The target is a protein tyrosine phosphatase from Chloroflexineae.

Target sequence: MQTVLFICTGNYYRSRYAELLFNVLQVPGWCADSRGLRLSMANLGPIWPPVLERLQQRGFSPPHEVRWPLALGEEELVRAALVIALDETEHRPLIQQHFPMWADRIRYWQTPDLPALPAEVAFHRIEQGVQALIDELQTR

Starting binder: SELAEIKRLYQEDPEAAIRRLLKLRGVSDEEIDAFYDAYNRGDWEEAKKLAAERVGQQLKEEDYEEFGPPI

Predicted starting complex, target first:
Amino acid sequence: MQTVLFICTGNYYRSRYAELLFNVLQVPGWCADSRGLRLSMANLGPIWPPVLERLQQRGFSPPHEVRWPLALGEEELVRAALVIALDETEHRPLIQQHFPMWADRIRYWQTPDLPALPAEVAFHRIEQGVQALIDELQTR
Amino acid sequence: SELAEIKRLYQEDPEAAIRRLLKLRGVSDEEIDAFYDAYNRGDWEEAKKLAAERVGQQLKEEDYEEFGPPI
């Protein structure tokens, strides 16, 4: 079992959607996990509810229980077979600051946070990114 | 400070830390319970409504500076 690690800032919205979507698509030999670079306690629940609503709109059952956001540690980076940060502009500087050996070893997408990118557009970009990733993994 | 203590608690028990923050801001246990009961029922519209109408309105500017912006 190999892990794809998705990273965003808060682990409340973007990386959580990427993780859940990847896992419901059930890629053999692979699972996803996610972490945040800077958790915000102003995010008052375990997950942003529109993430779960979007998953349901796509025809998948949301999980019965959802975990709370988790901070990124080096042990997660070492364990993962592939690491993807959701937005290079936002996340590369944070990764350079806290995990400098990893900043050039991570794959970067371009999915800015609210309010810069509306959630509907971000969900669509994540869906495209996850599908492209799955296609890549299945041709290995 | 109490915010610093809450921030440290978040690393061990995020739900307890959030409850403590909300109570510091004057949100009652009953309101917090209603918010999380909505999550537990899968009533995402109700959870979103409670967050927007009551729970989120109690956060102060200094909370965002200490914990970062939401999302």

Nothing here is measured in an assay: all structures and effects on binding are a model's predictions.

## Design 1

Problem: Binder K48 lies against target P50 and forms a salt bridge with target E53, while the binder's own E53 makes no lasting contact. What do K48→T and E53→Q do?

Solution: The pair is predicted to boost binding and becomes the template for further edits. T48 only grazes target P49 and P50, but binder E45 no longer sits close to the like charge of target E53. Less repulsion may outweigh the lost bridge.

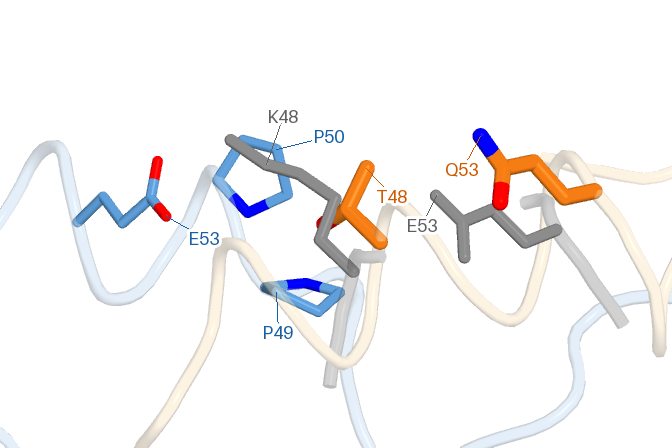
K48→T and E53→Q beside target P49, P50 and E53, with old side chains gray, new ones orange and target residues blue. Here and below, any dashes link polar atoms that lie close in one sampled model; the text counts only contacts that most of the models share.

## Design 2

Problem: Binder E45 brushes target E53, T48 grazes the two target prolines, and D63 has no stable partner. How do E45→S, T48→K and D63→E fare?

Solution: They are predicted to diminish binding sharply. None of the new residues holds a contact, and binder Y39 and I71 lose their respective hydrogen bond and packing with target Y12, which may explain the drop.

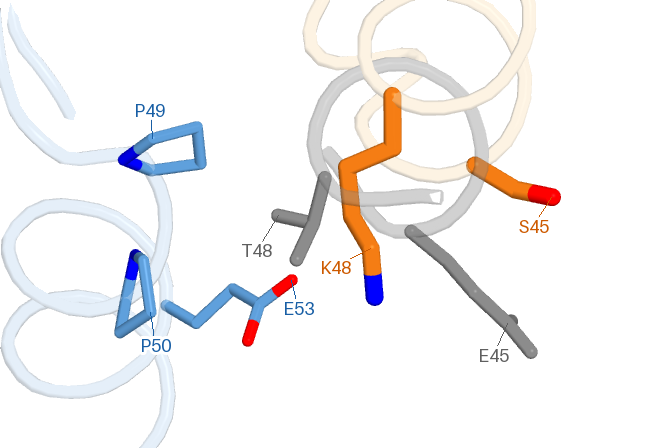
T48→K and E45→S near target P49, P50 and E53.

## Design 3

Problem: What follows from E46→A, D63→E and E65→K, all at binder positions without lasting target contacts?

Solution: Predicted binding diminishes greatly. Binder E63 gains hydrogen bonds to target S40 and the M41 backbone, but the bonds from binder Y39 to target Y12 and binder G68 to target S40 disappear, possibly a poor trade.

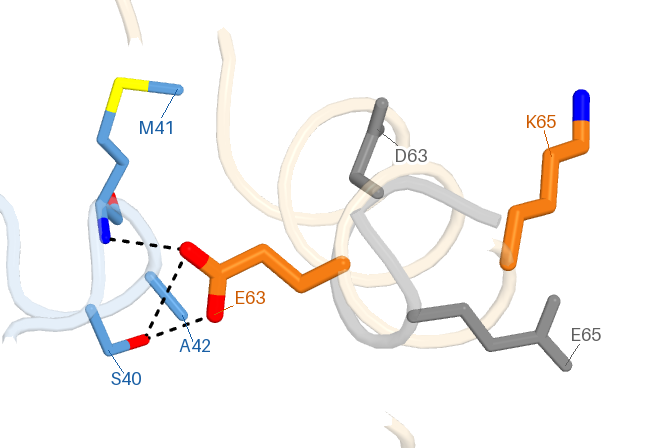
D63→E and E65→K with target S40, M41 and A42.

## Design 4

Problem: The binder's terminal I71 nestles against target Y12, Y13, W48 and D113, its backbone bonding to target N43. Binder E45 skims target E53, and A47 has no partner. What about E45→W, A47→M and I71→V?

Solution: This set is predicted to diminish binding severely. The binder shifts, V71 and W45 hold no contacts, and M47 just reaches target G45. Valine may be too short to anchor the tail, though the other edits could contribute.

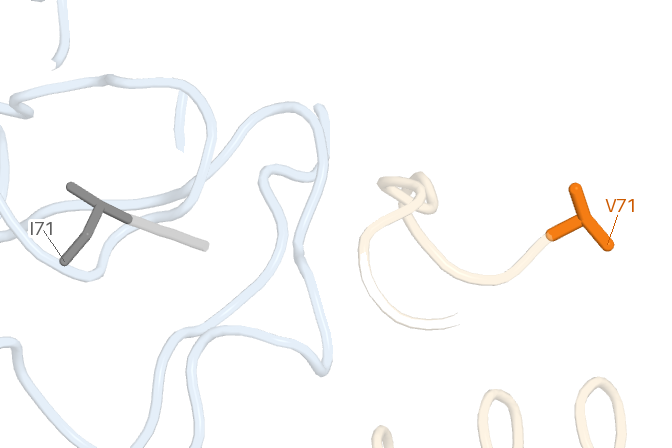
I71→V, with the old binder laid onto the new pose and no target residue near enough to draw.

## Design 5

Problem: Binder I18 rests on target L44 and W68, while binder Y36 touches that tryptophan and hydrogen-bonds to the L44 backbone. How does the site take I18→W and Y36→I?

Solution: Modelled binding diminishes steeply. W18 adds contacts with target M41 and N43, and I36 still meets target W68. Isoleucine has no hydroxyl for the backbone bond, however, and the added contacts apparently cannot compensate.

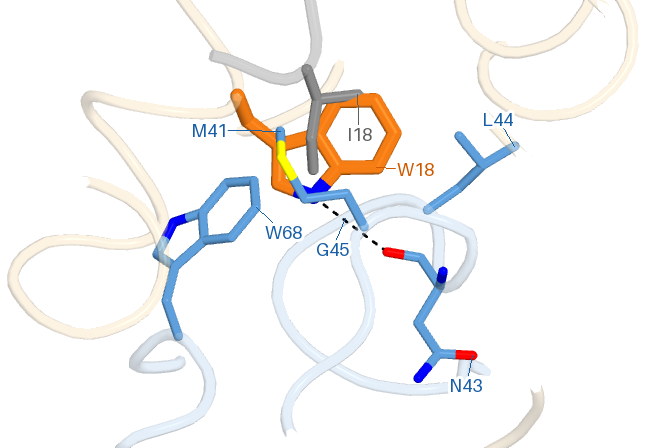
I18→W among target M41, N43, L44, G45 and W68.

## Design 6

Problem: Binder A17 lightly touches target M41, and G68, in the tail loop, bonds through its backbone to target S40. What happens with A17→I and G68→K?

Solution: They are predicted to diminish binding greatly, and the binder cannot be placed reliably. The tail may need glycine's flexibility, or isoleucine may crowd helix 2.

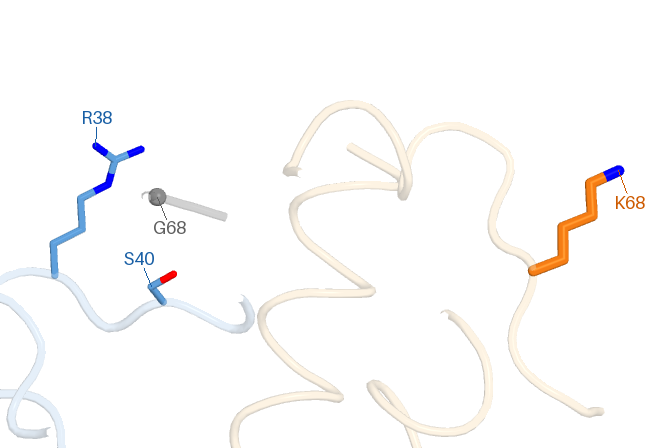
G68→K laid onto the template's pose, near target R38 and S40.

## Design 7

Problem: Binder L22 has no regular target partner, whereas Y36 engages target L44 and W68. What is the effect of L22→I with Y36→A?

Solution: Binding is predicted to diminish heavily, with no trustworthy pose to inspect. Alanine offers neither ring nor hydroxyl, a plausible cause, although it is not tested alone.

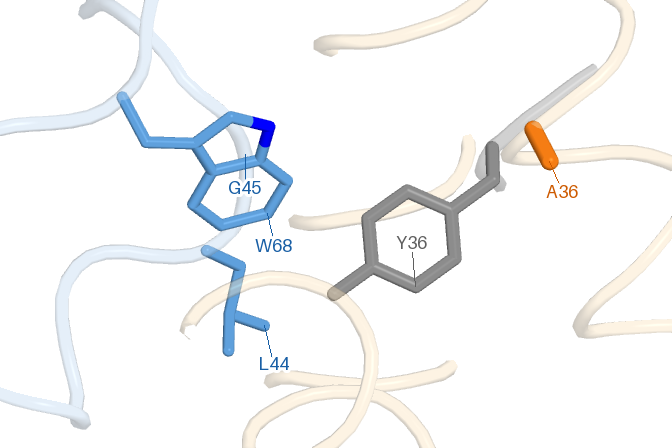
Y36→A beside target L44, G45 and W68.

## Design 8

Problem: Binder Y10, in helix 1, covers target L39 and M41, and Y36 bonds to the target L44 backbone. Where do Y10→W and Y36→L lead?

Solution: The pair is predicted to diminish binding. W10 keeps only target M41, and L36 only target W68. Both remain hydrophobic, so shape and the missing hydrogen bond probably matter.

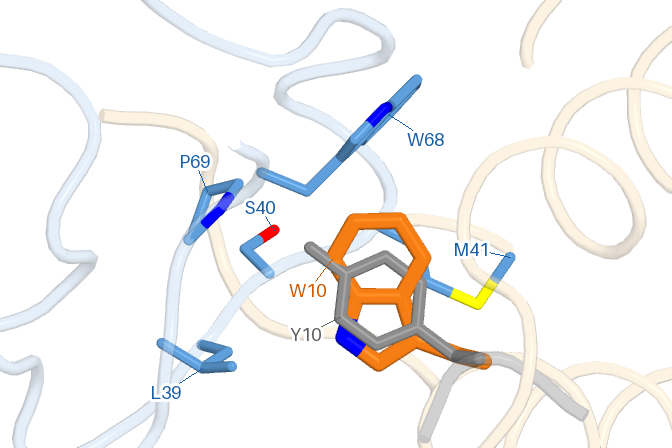
Y10→W with target L39, S40, M41, W68 and P69.

## Design 9

Problem: Binder E15 and Y36 both lean on target W68, with Y36 also bonding to target L44. What comes of E15→V and Y36→V?

Solution: Computed binding diminishes drastically, and the binder's placement becomes uncertain. Short, branched valines may cover the tryptophan poorly and destabilize their helices.

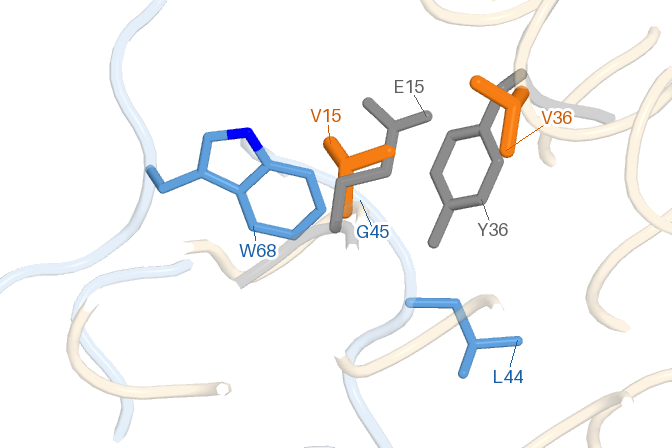
Y36→V and E15→V laid onto the template's pose, near target L44, G45 and W68.

## Design 10

Problem: Binder K7 skims target M41, and P70 sits against target A42. How do K7→E and P70→T affect binding?

Solution: They are predicted to diminish it strongly. E7 settles against target M41 and T70 reaches target T9 and N43, but binder P69 and Y39 lose hydrogen bonds to target S40 and Y12, respectively. Proline's rigidity may help position the tail.

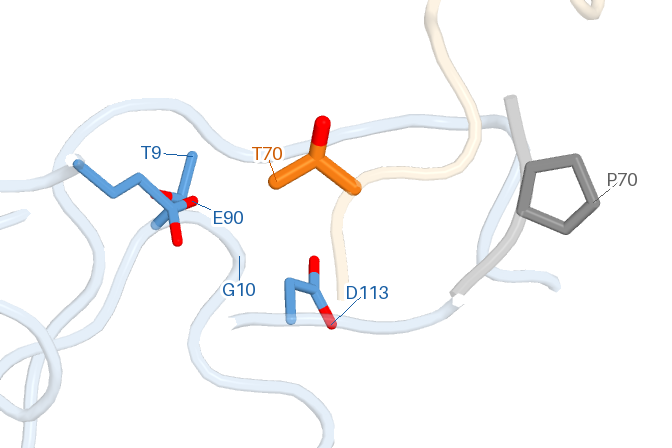
P70→T near target T9, G10, E90 and D113, with the old binder laid onto the new pose.

## Design 11

Problem: Binder E12 has no steady partner, T48 grazes target P49 and P50, and I71 meets the target's aromatic Y12, Y13 and W48. What do E12→T, T48→K and I71→Q bring?

Solution: Predicted binding diminishes by a wide margin. K48 restores the salt bridge to target E53, but binder E45 again approaches that like charge. Q71 keeps only the backbone bond to target N43, suggesting that a polar amide suits the aromatic patch poorly.

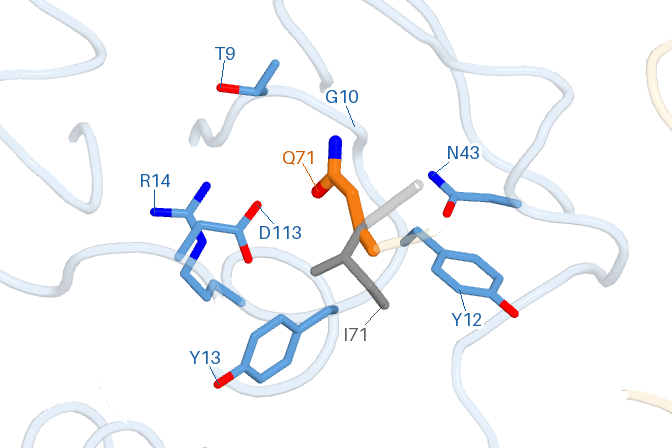
I71→Q among target T9, G10, Y12, Y13, R14, N43 and D113.

## Design 12

Problem: Binder E15 and I18 both contact target W68, and I18 also meets target L44. What if E15→H and I18→Y put rings there?

Solution: This is predicted to diminish binding greatly, and no dependable pose emerges. As in design 5, an aromatic residue at binder position 18 may be too bulky, but neither design isolates it.

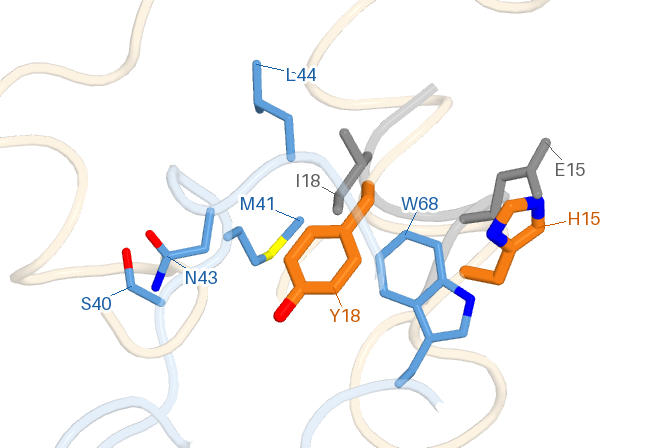
I18→Y and E15→H laid onto the template's pose, near target S40, M41, N43, L44 and W68.

## Design 13

Problem: Binder F35 presses on target L44, and I71 occupies the target's aromatic patch. How do F35→Y and I71→M compare?

Solution: The edits are predicted to diminish binding. M71 retains the aromatic contacts but lacks the backbone bond to target N43, while Y35 only brushes target Y12, L44 and G45. Its added hydroxyl may disturb binder Y39, which loses its bond to target Y12.

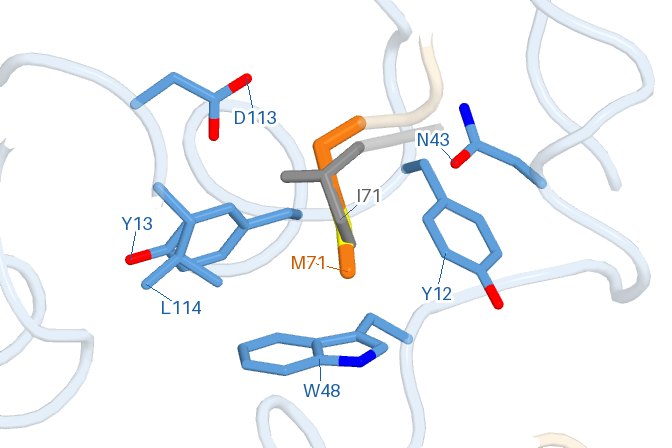
I71→M with target Y12, Y13, N43, W48, D113 and L114.

## Design 14

Problem: Binder K49 and D63 lack lasting target contacts, and A51 just touches target L44. What results from K49→Q, A51→P and D63→E?

Solution: The trio is predicted to boost binding and becomes the template. The pose shifts, E63 hydrogen-bonds to target S40, and binder K60 meets target A42. Since D63→E also appears in designs 2 and 3, it is no guarantee of a gain. Q49 and P51 hold no target contacts but may help reposition helix 5.

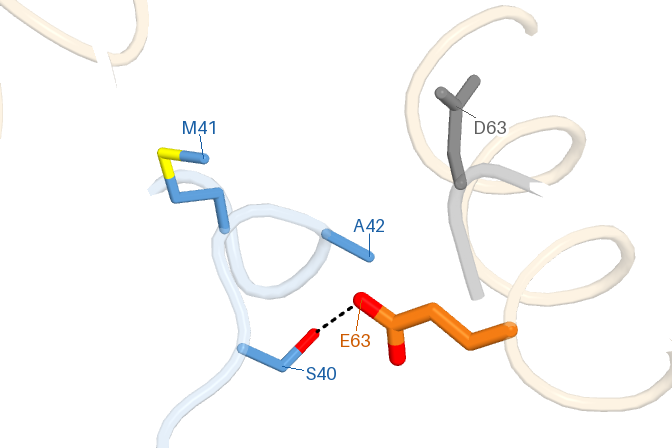
D63→E near target S40, M41 and A42, with the old binder laid onto the new pose.

## Design 15

Problem: With binder K60 against target A42 and binder E63 bonded to target S40, what do K60→V and E63→Y do?

Solution: They are predicted to diminish binding sharply. The binder moves again, and V60 touches target A42 and L44, but Y63 finds no stable partner. Losing the carboxylate's hydrogen bond is a likely cost.

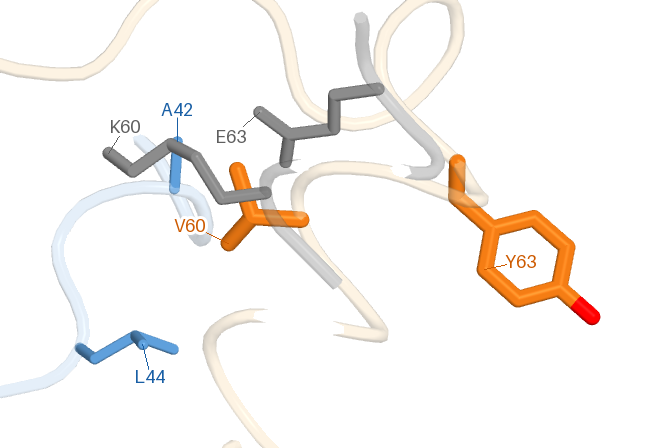
K60→V and E63→Y near target A42 and L44, with the old binder laid onto the new pose.

## Design 16

Problem: Binder Y10 spans target L39 and M41, and binder E15 lies on target W68. How do Y10→I and E15→V turn out?

Solution: Modelled binding diminishes greatly. V15 still touches target W68, but I10 reaches only target M41, and binder L59 leaves target A42. Both replacements tried for Y10 lose target L39, suggesting that tyrosine's shape fits best.

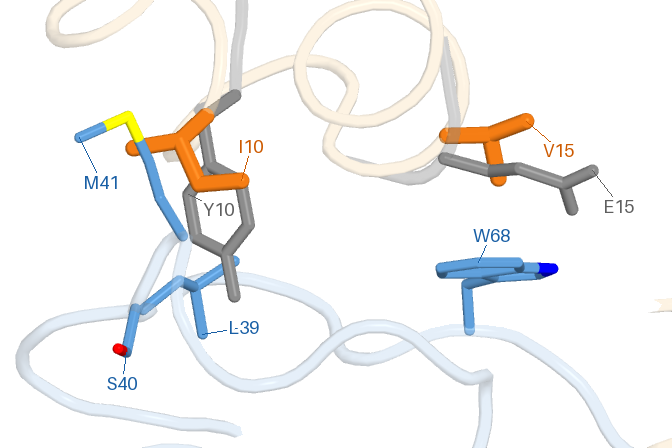
Y10→I and E15→V near target L39, S40, M41 and W68, with the old binder laid onto the new pose.

## Design 17

Problem: In the current template, neither binder E46 nor T48 holds a target contact. What happens with E46→A and T48→K?

Solution: The pair is predicted to boost binding and is kept. Neither new residue steadily touches the target, so contacts do not explain the gain. Alanine may stabilize helix 4, but each edit also appears in designs that fare much worse, so context seems to matter.

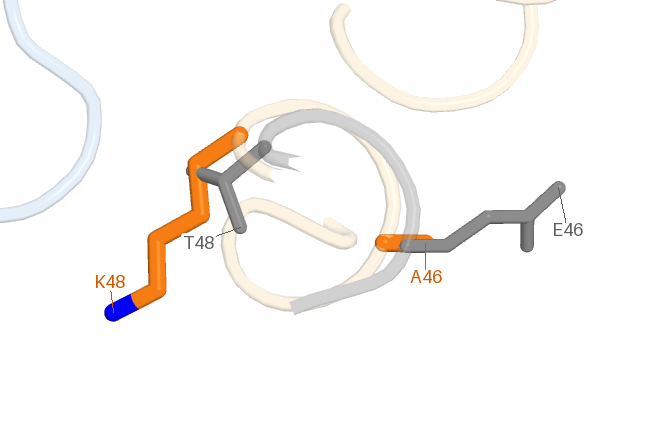
E46→A and T48→K, with no target residue near enough to draw.

## What the target wants

The best overall is design 17: SELAEIKRLYQEDPEAAIRRLLKLRGVSDEEIDAFYDAYNRGDWEAAKQLPAQRVGQQLKEEEYEEFGPPI

It carries E46→A, K49→Q, A51→P, E53→Q and D63→E, with position 48 back to lysine. Together these are predicted to boost binding greatly over the start, with a confidently modelled interface.

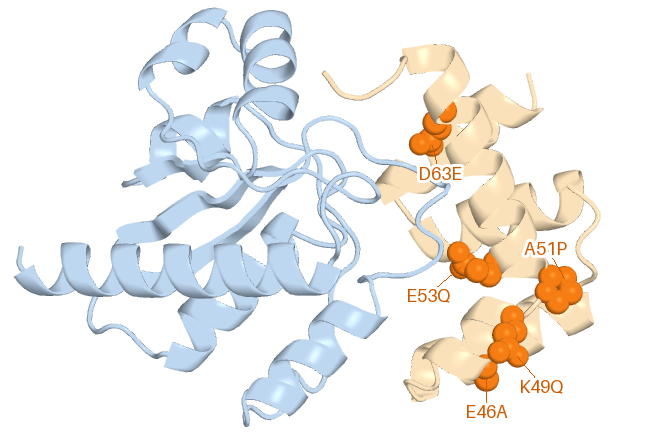
The final complex, with the target pale blue, the binder pale orange and side chains that differ from the start as orange spheres.

The predictions favor hydrophobic cover for target M41, L44 and W68, supplied largely by binder I6, Y10, P14, I18, L21 and F35. They also favor well-placed hydrogen bonds: binder Y36 to the target L44 backbone, binder Y39 to target Y12 and the I47 backbone, and binder E63 to target S40. Binder W44 covers target P49 and P50, while binder L59 and K60 meet target A42.

Because edits always come in groups, single-position lessons are inferences. The predictions favor keeping the binder's G68, P70 and I71, although I71 ends up against target T89 instead of the aromatic patch. They disfavor replacing binder Y10 or Y36, putting an aromatic ring at position 18, and changes that cost Y39 its bond to target Y12.